The target is an SHS2 domain-containing protein from Streptomyces: MTYAVADLGGGTTEVSVVADGVVQMTGYAGGGEASVGEFTPAQARELATALVRAADEAENLAPSEPVSVKAQDLRRGDVRDGDRSMTVDRVKVDEAISTAHVTWKSDAGRTWTQSYAMDTDIRLRRRGPQAAG

The starting binder is an antibody Fv: VH: QVQLVQSGAEVKKPGSSVKVSCKSSGGNFKNSLFSWVRQAPGQGLDWMGGINVIYGKTAYAQKFQGRVTISADIFSNTAYMELNSLTSEDTAVYFCAREDLGSIDSFTLVWGQGTTVTVSS VL: QSALTQPPAVSGTPGQRVTISCSGSDSNDGILAVNWYQQFPGTAPKLLIYSNSRRPSVVPDRFSGSKSGTSASLAISGLQSEDEAEYYCAAIDVSLSEEVFGGGTQLTVL

Folding the sequences together gives this model.
Amino acid sequence: MTYAVADLGGGTTEVSVVADGVVQMTGYAGGGEASVGEFTPAQARELATALVRAADEAENLAPSEPVSVKAQDLRRGDVRDGDRSMTVDRVKVDEAISTAHVTWKSDAGRTWTQSYAMDTDIRLRRRGPQAAG
Amino acid sequence: QVQLVQSGAEVKKPGSSVKVSCKSSGGNFKNSLFSWVRQAPGQGLDWMGGINVIYGKTAYAQKFQGRVTISADIFSNTAYMELNSLTSEDTAVYFCAREDLGSIDSFTLVWGQGTTVTVSS
Amino acid sequence: QSALTQPPAVSGTPGQRVTISCSGSDSNDGILAVNWYQQFPGTAPKLLIYSNSRRPSVVPDRFSGSKSGTSASLAISGLQSEDEAEYYCAAIDVSLSEEVFGGGTQLTVL
């Protein structure tokens, strides 16, 4: 399967699996030139994370350094640092069983709830606003 | 792939206790929540309690508080549920269930096969 | 104390779409991420749907879940005779540190 994305300069970037354990990215500049990179699945995931971060900066979002917070300390608006943009919609902490129930929301508005040990480190791209008391 | 195998069926007298085991294979046993759920004949599912294995912290349904003890042994990858002061109303199939903690992109929740406990004189 | 209310029985014919409702209390401020389980007689429950609408890869895509407000729904499209089973919704009541199950719904395929 080949995935293709158009760029601003009239070129395209194609991504495909070309061999067992190899992801290939091919950039076509305007005028038909190409560049080729090959990545392990792990390296491809690192690249996806970098692309998401760069997109956030390009949209003039207030750039922030990634932080790690405990699952129990997540709050609405916290944005996960990862290959998909997911924002905390809600956190409920169950102190009795030391478990945090975190509801994530995608850019499309779909939600998921996941359970975490309260002190699980969650890497965030940025923190949400603090709630008014 | 997570699998849960429970201990065999038991017949108990009123006033005694039962301890059901739930041996887990696959995945990271410590990074899990275990739940115990029972089902009396012809009845629905009745949550008894659970344990966060990382911390050994437990929570129990109010109706079982004081009679049930849930524990886990990380060396044998086994969760346990002990129910005391049995009556005939405790006759049921007892299930364990395991949820893996801490994954946004995958969710695993697996049930054991069930353990029949019969309480009769 | 929160409860999940399900109809005790629903029925359908092969090929039809059926839905099973699961209604919760509005007083519950905890996470009401609803799971759905299928149980055949004499067997353990099996996970069909988690987090309201997400489906494990081993579950056929004709099973779907949704939630709106305090109500959740399991839908089964293309109903088949092997779908005849008991279906349970469940959610966590964080205020009580308890998991709550609905009373169950017997699905009959006519």

All structures and binding effects described here are computed, and none has been measured. Antibody residues are marked HC (heavy chain) or LC (light chain) and numbered sequentially along each chain, not by an antibody scheme.

The site consists mostly of β-strands. CDR-H3 runs along target Gln114 to Tyr116 and reaches a patch formed by target Arg80, Met86 and Trp104. CDR-H2 covers target Ile97 to Thr99, while the light chain faces target Arg90 to Asp94 and Arg110 to Thr113. The starting Fv serves as the first lead.

The first design is HC Y55K/LC A33S. HC Tyr55 lies against target Ser98, Ala117 and Asp119 and hydrogen-bonds to the aspartate, while LC Ala33 touches target Thr113. Predicted affinity falls sharply, and no reliable pose emerges. Lysine may be a poor substitute for the ring and its hydroxyl, even near an acid, although the swaps are not separated.

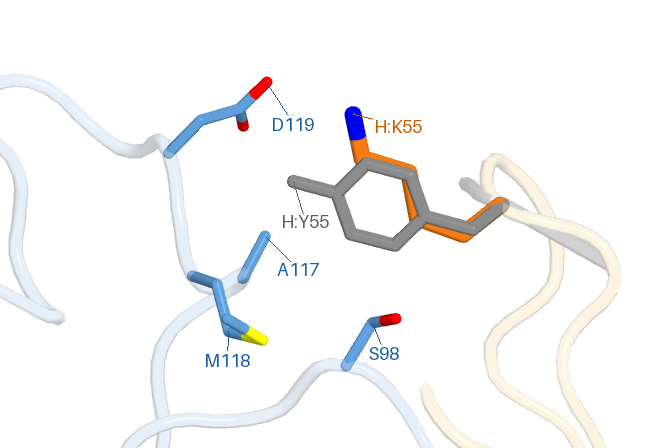
HC Y55K is overlaid on the lead's pose near target Ser98, Ala117 and Asp119, with the old side chain gray, the new one orange and target residues blue. In every panel, a dashed line is a polar contact in that particular model; the text goes by what most predictions agree on, which may be fewer bonds.

In HC G102T/I104H, the original glycine pairs backbone to backbone with target Ser115, and the isoleucine contacts target Arg80, Met86 and Trp104. This design is predicted to bind worse. Its placement is uncertain, but threonine could strain the backbone pairing, and histidine may be too polar for the patch.

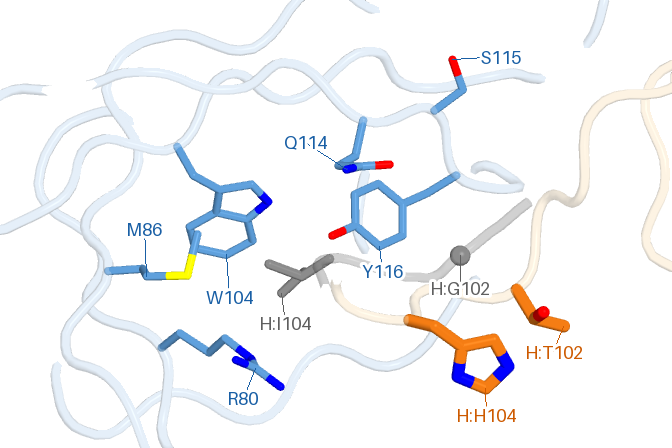
HC G102T/I104H is overlaid on the lead's pose beside target Met86, Trp104 and Ser115.

HC A59M/I104V changes the same isoleucine along with an alanine that rests on target Ile97. It underperforms in silico by a wide margin and yields no dependable pose. Valine may cover too little of the patch, or methionine may crowd target Ile97.

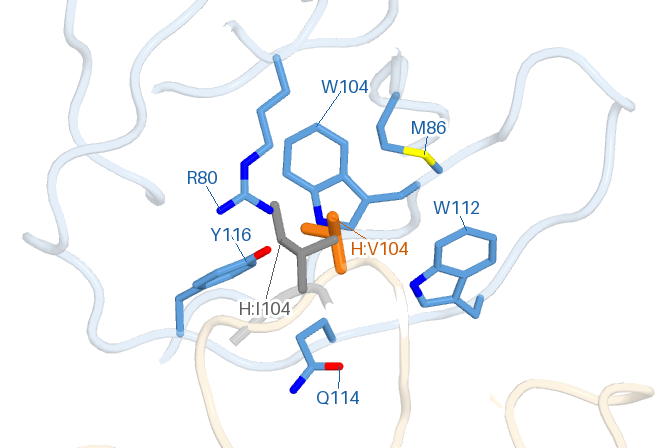
HC I104V is shown with target Arg80, Met86 and Trp104.

HC S103L/I104F replaces that isoleucine and the adjacent serine, whose backbone hydrogen-bonds to target Gln114. Predicted affinity rises, and this design becomes the current lead. HC Phe104 keeps the isoleucine's contacts, extends to target Tyr116 and Ile122, and bonds through its backbone to target Trp112. The HC Leu103 backbone now bonds to target Tyr116, and that of HC Ser106 takes over at target Gln114, while CDR-L3 loses some packing. A large nonpolar ring probably fills the patch more fully, though the leucine may share the credit.

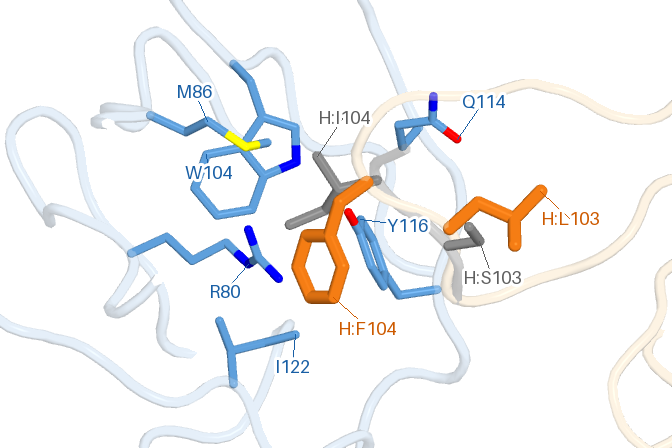
HC S103L/I104F is shown among target Met86, Trp104, Gln114, Tyr116 and Ile122.

The next design is HC L101M/LC R54F. HC Leu101 touches target Ser115 and Tyr116, and LC Arg54 lies on target Trp112, close to the like charge of target Arg110. The pair is expected to enhance affinity and is carried forward. HC Met101 additionally reaches target Ala117, LC Phe54 spreads over target Arg110 to Trp112, and the LC Ser53 backbone gains a hydrogen bond to target Arg110. Relief of charge repulsion and broader packing are both plausible causes.

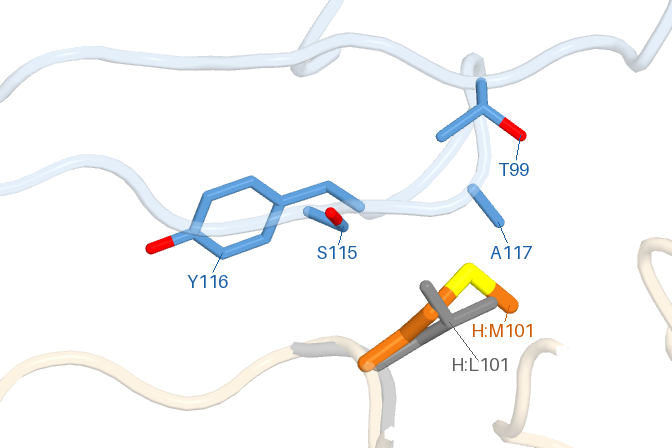
HC L101M is shown beside target Ser115, Tyr116 and Ala117.

HC I54L/LC A33D alters residues that, in the current lead, only graze target Ala117 and Thr113, respectively. The design outperforms that lead in silico and replaces it. HC Leu54 remains marginal, whereas LC Asp33 hydrogen-bonds to the backbone and side chain of target Thr113. A carboxylate suits those donors, so the aspartate is the likelier contributor, although neither swap is tested alone.

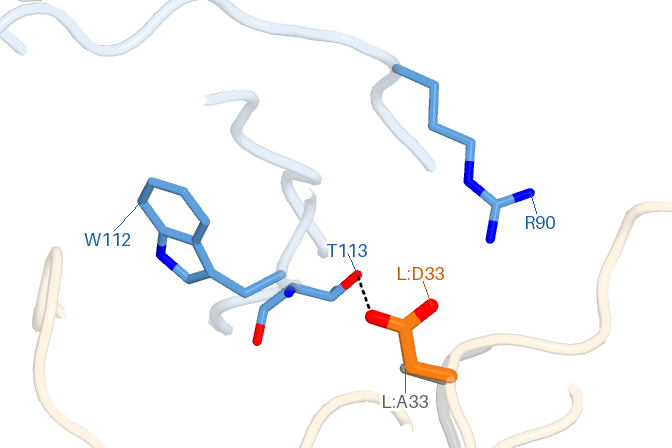
LC A33D is shown with target Arg90, Trp112 and Thr113.

In HC E99H/LC I31L, the original glutamate hydrogen-bonds to target Ser115, and the isoleucine just brushes target Arg90. Predicted affinity falls. HC His99 makes only faint contact with the serine, and LC Leu31 stays peripheral, which points to the lost hydrogen bond as the probable cost.

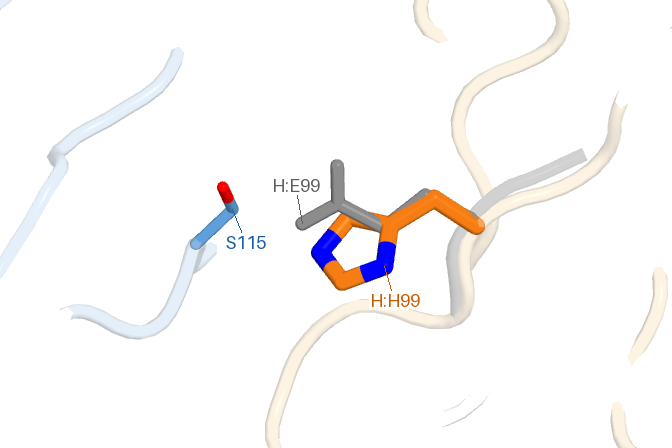
HC E99H is shown next to target Ser115.

HC K57F/LC D29W replaces a lysine that contacts target Ile97 and hydrogen-bonds to target Ser98, plus an aspartate now only loosely near target Arg90 and Lys92. The design is predicted to bind far worse, with no trustworthy pose. Phenylalanine cannot supply the lysine's hydrogen bond, and tryptophan puts bulk in place of a complementary charge, so either could be responsible.

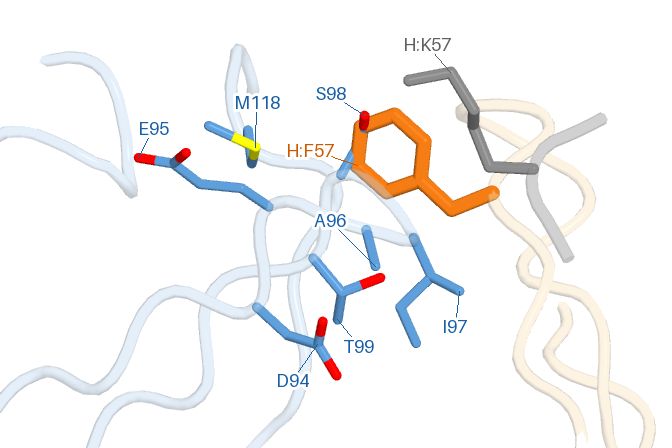
HC K57F is overlaid on the lead's pose beside target Asp94 to Thr99.

HC N52Y/LC V94D comes next. HC Asn52 hydrogen-bonds to target Thr99 and the backbone of target Ile97 and Ser98, while LC Val94 sits against target Lys92, Asp94 and His101. These swaps are expected to reduce affinity greatly, and the complex is not placed reliably. Tyrosine is probably too large for the asparagine's close polar network, and the new aspartate may repel target Asp94.

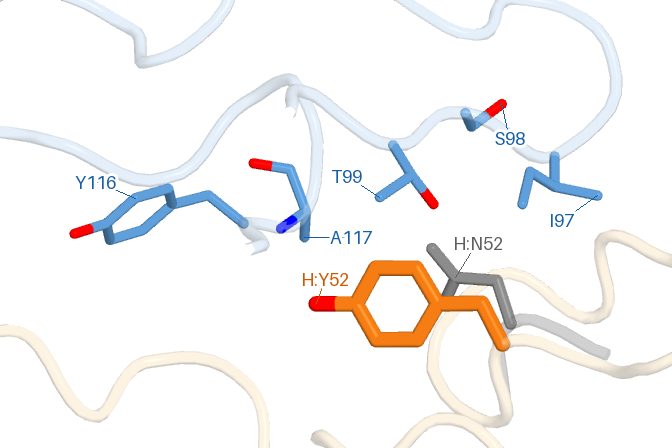
HC N52Y is overlaid on the lead's pose near target Ile97, Ser98 and Thr99.

HC M101L/LC F54R restores the starting residues in place of the methionine on target Ser115 to Ala117 and the phenylalanine on target Arg110 to Trp112. Predicted affinity falls steeply. HC Leu101 stops short of target Ala117, LC Arg54 again faces target Arg110, and LC Ser53 loses its bonds to that target arginine. This supports the earlier reading of the pair without showing which swap matters more.

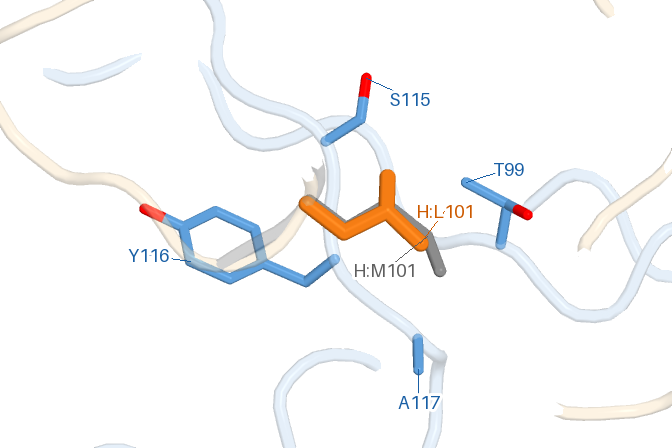
HC M101L is shown with target Ser115, Tyr116 and Ala117.

HC L33T/E99R changes a leucine resting on target Thr99 and the glutamate bonded to target Ser115. It underperforms the current lead heavily in silico. Neither new residue holds a stable target contact, and HC Phe104 loses its packing on target Trp104 and its backbone bonds to target Trp112 and Gln114. The disturbance appears to spread along CDR-H3.

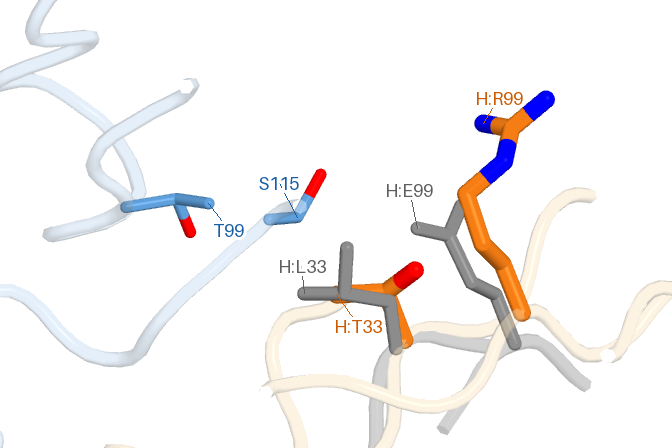
HC L33T/E99R is shown with target Thr99 and Ser115.

HC F104I/D105N removes the ring from the patch around target Trp104, along with an aspartate that touches target Met86 and forms a salt bridge with target Arg84. The design is predicted to bind worse. HC Ile104 reaches only target Arg80 and Met86, and HC Asn105 merely skims target Met86 and Gln114. Reduced packing and the missing charge pair probably both contribute.

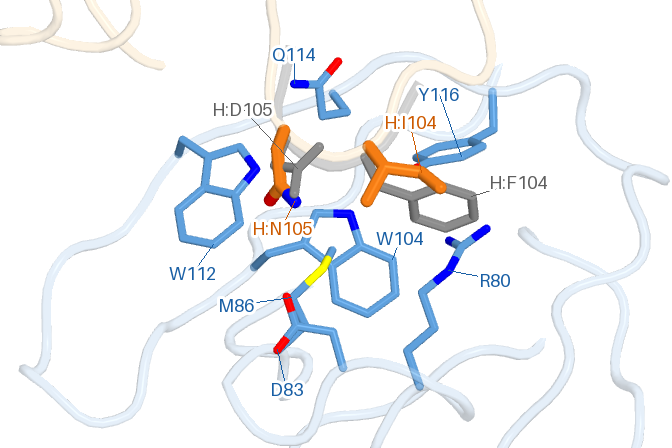
HC F104I/D105N is shown among target Arg80, Met86, Trp104 and Gln114.

In HC E99G/LC S53Y, the outgoing residues hydrogen-bond to target Ser115 and Arg110, respectively. Predicted affinity falls far below that of the current lead. HC Gly99 has no lasting contact, and LC Tyr53 leans on the arginine without bonding to it. CDR-H3 also shifts, with HC Leu103 and Phe104 losing contacts with target Tyr116. Every design that replaces HC Glu99 loses its bond and fares worse, suggesting that it anchors the loop, though each carries a second swap.

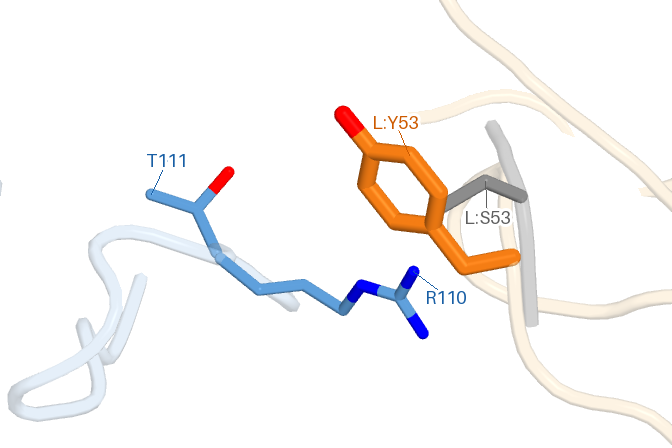
LC S53Y is shown beside target Arg110 and Thr111.

HC K57L/A59P replaces the lysine on target Ile97 and Ser98 and an alanine that now scarcely reaches target Ile97. The pair is expected to reduce affinity substantially. Both new residues contact target Ile97, but the lysine's hydrogen bond disappears, as do those from HC Asn52 and Tyr55 to the target backbone at Ser98 and Asp119. Proline may distort CDR-H2, and nonpolar contact seems not to repay the lost bonds.

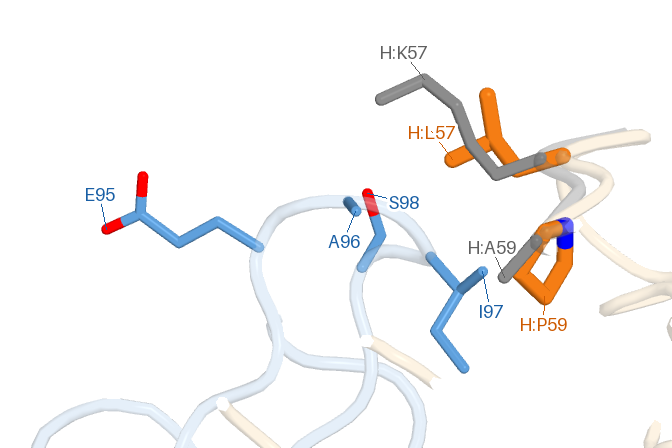
HC K57L/A59P is shown with target Glu95 to Ser98.

The best design overall carries HC I54L/L101M/S103L/I104F and LC A33D/R54F, and is predicted to bind far better than the starting Fv, with a confidently modelled interface: VH: QVQLVQSGAEVKKPGSSVKVSCKSSGGNFKNSLFSWVRQAPGQGLDWMGGINVLYGKTAYAQKFQGRVTISADIFSNTAYMELNSLTSEDTAVYFCAREDMGLFDSFTLVWGQGTTVTVSS VL: QSALTQPPAVSGTPGQRVTISCSGSDSNDGILDVNWYQQFPGTAPKLLIYSNSFRPSVVPDRFSGSKSGTSASLAISGLQSEDEAEYYCAAIDVSLSEEVFGGGTQLTVL

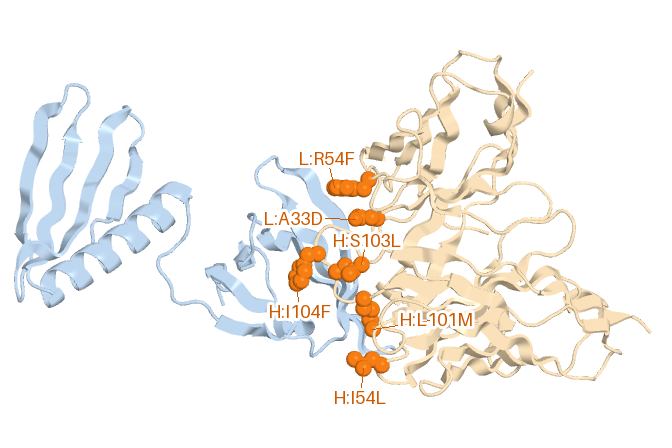
The whole complex is shown with the target pale blue, the antibody pale orange and side chains that differ from the start as orange spheres.

The predictions favor a binder that follows target Arg110 to Ala117 with hydrogen bonds and close packing, although all the evidence comes from paired swaps. In CDR-H3, this means an acceptor at HC Glu99, a long nonpolar chain at HC Met101, a compact HC Gly102, HC Leu103 beside the aromatic HC Phe104, and an acid at HC Asp105 facing target Arg84. On the light chain, they favor short polar side chains at LC Asp33 and Ser53, an uncharged ring at LC Phe54 and a small nonpolar LC Val94. HC Asn52, Tyr55 and Lys57 are best kept for their hydrogen bonds. The changes to avoid appear to be a positive charge beside target Arg110, a smaller or more polar residue at HC 104, and bulky or nonpolar side chains that displace established hydrogen bonds.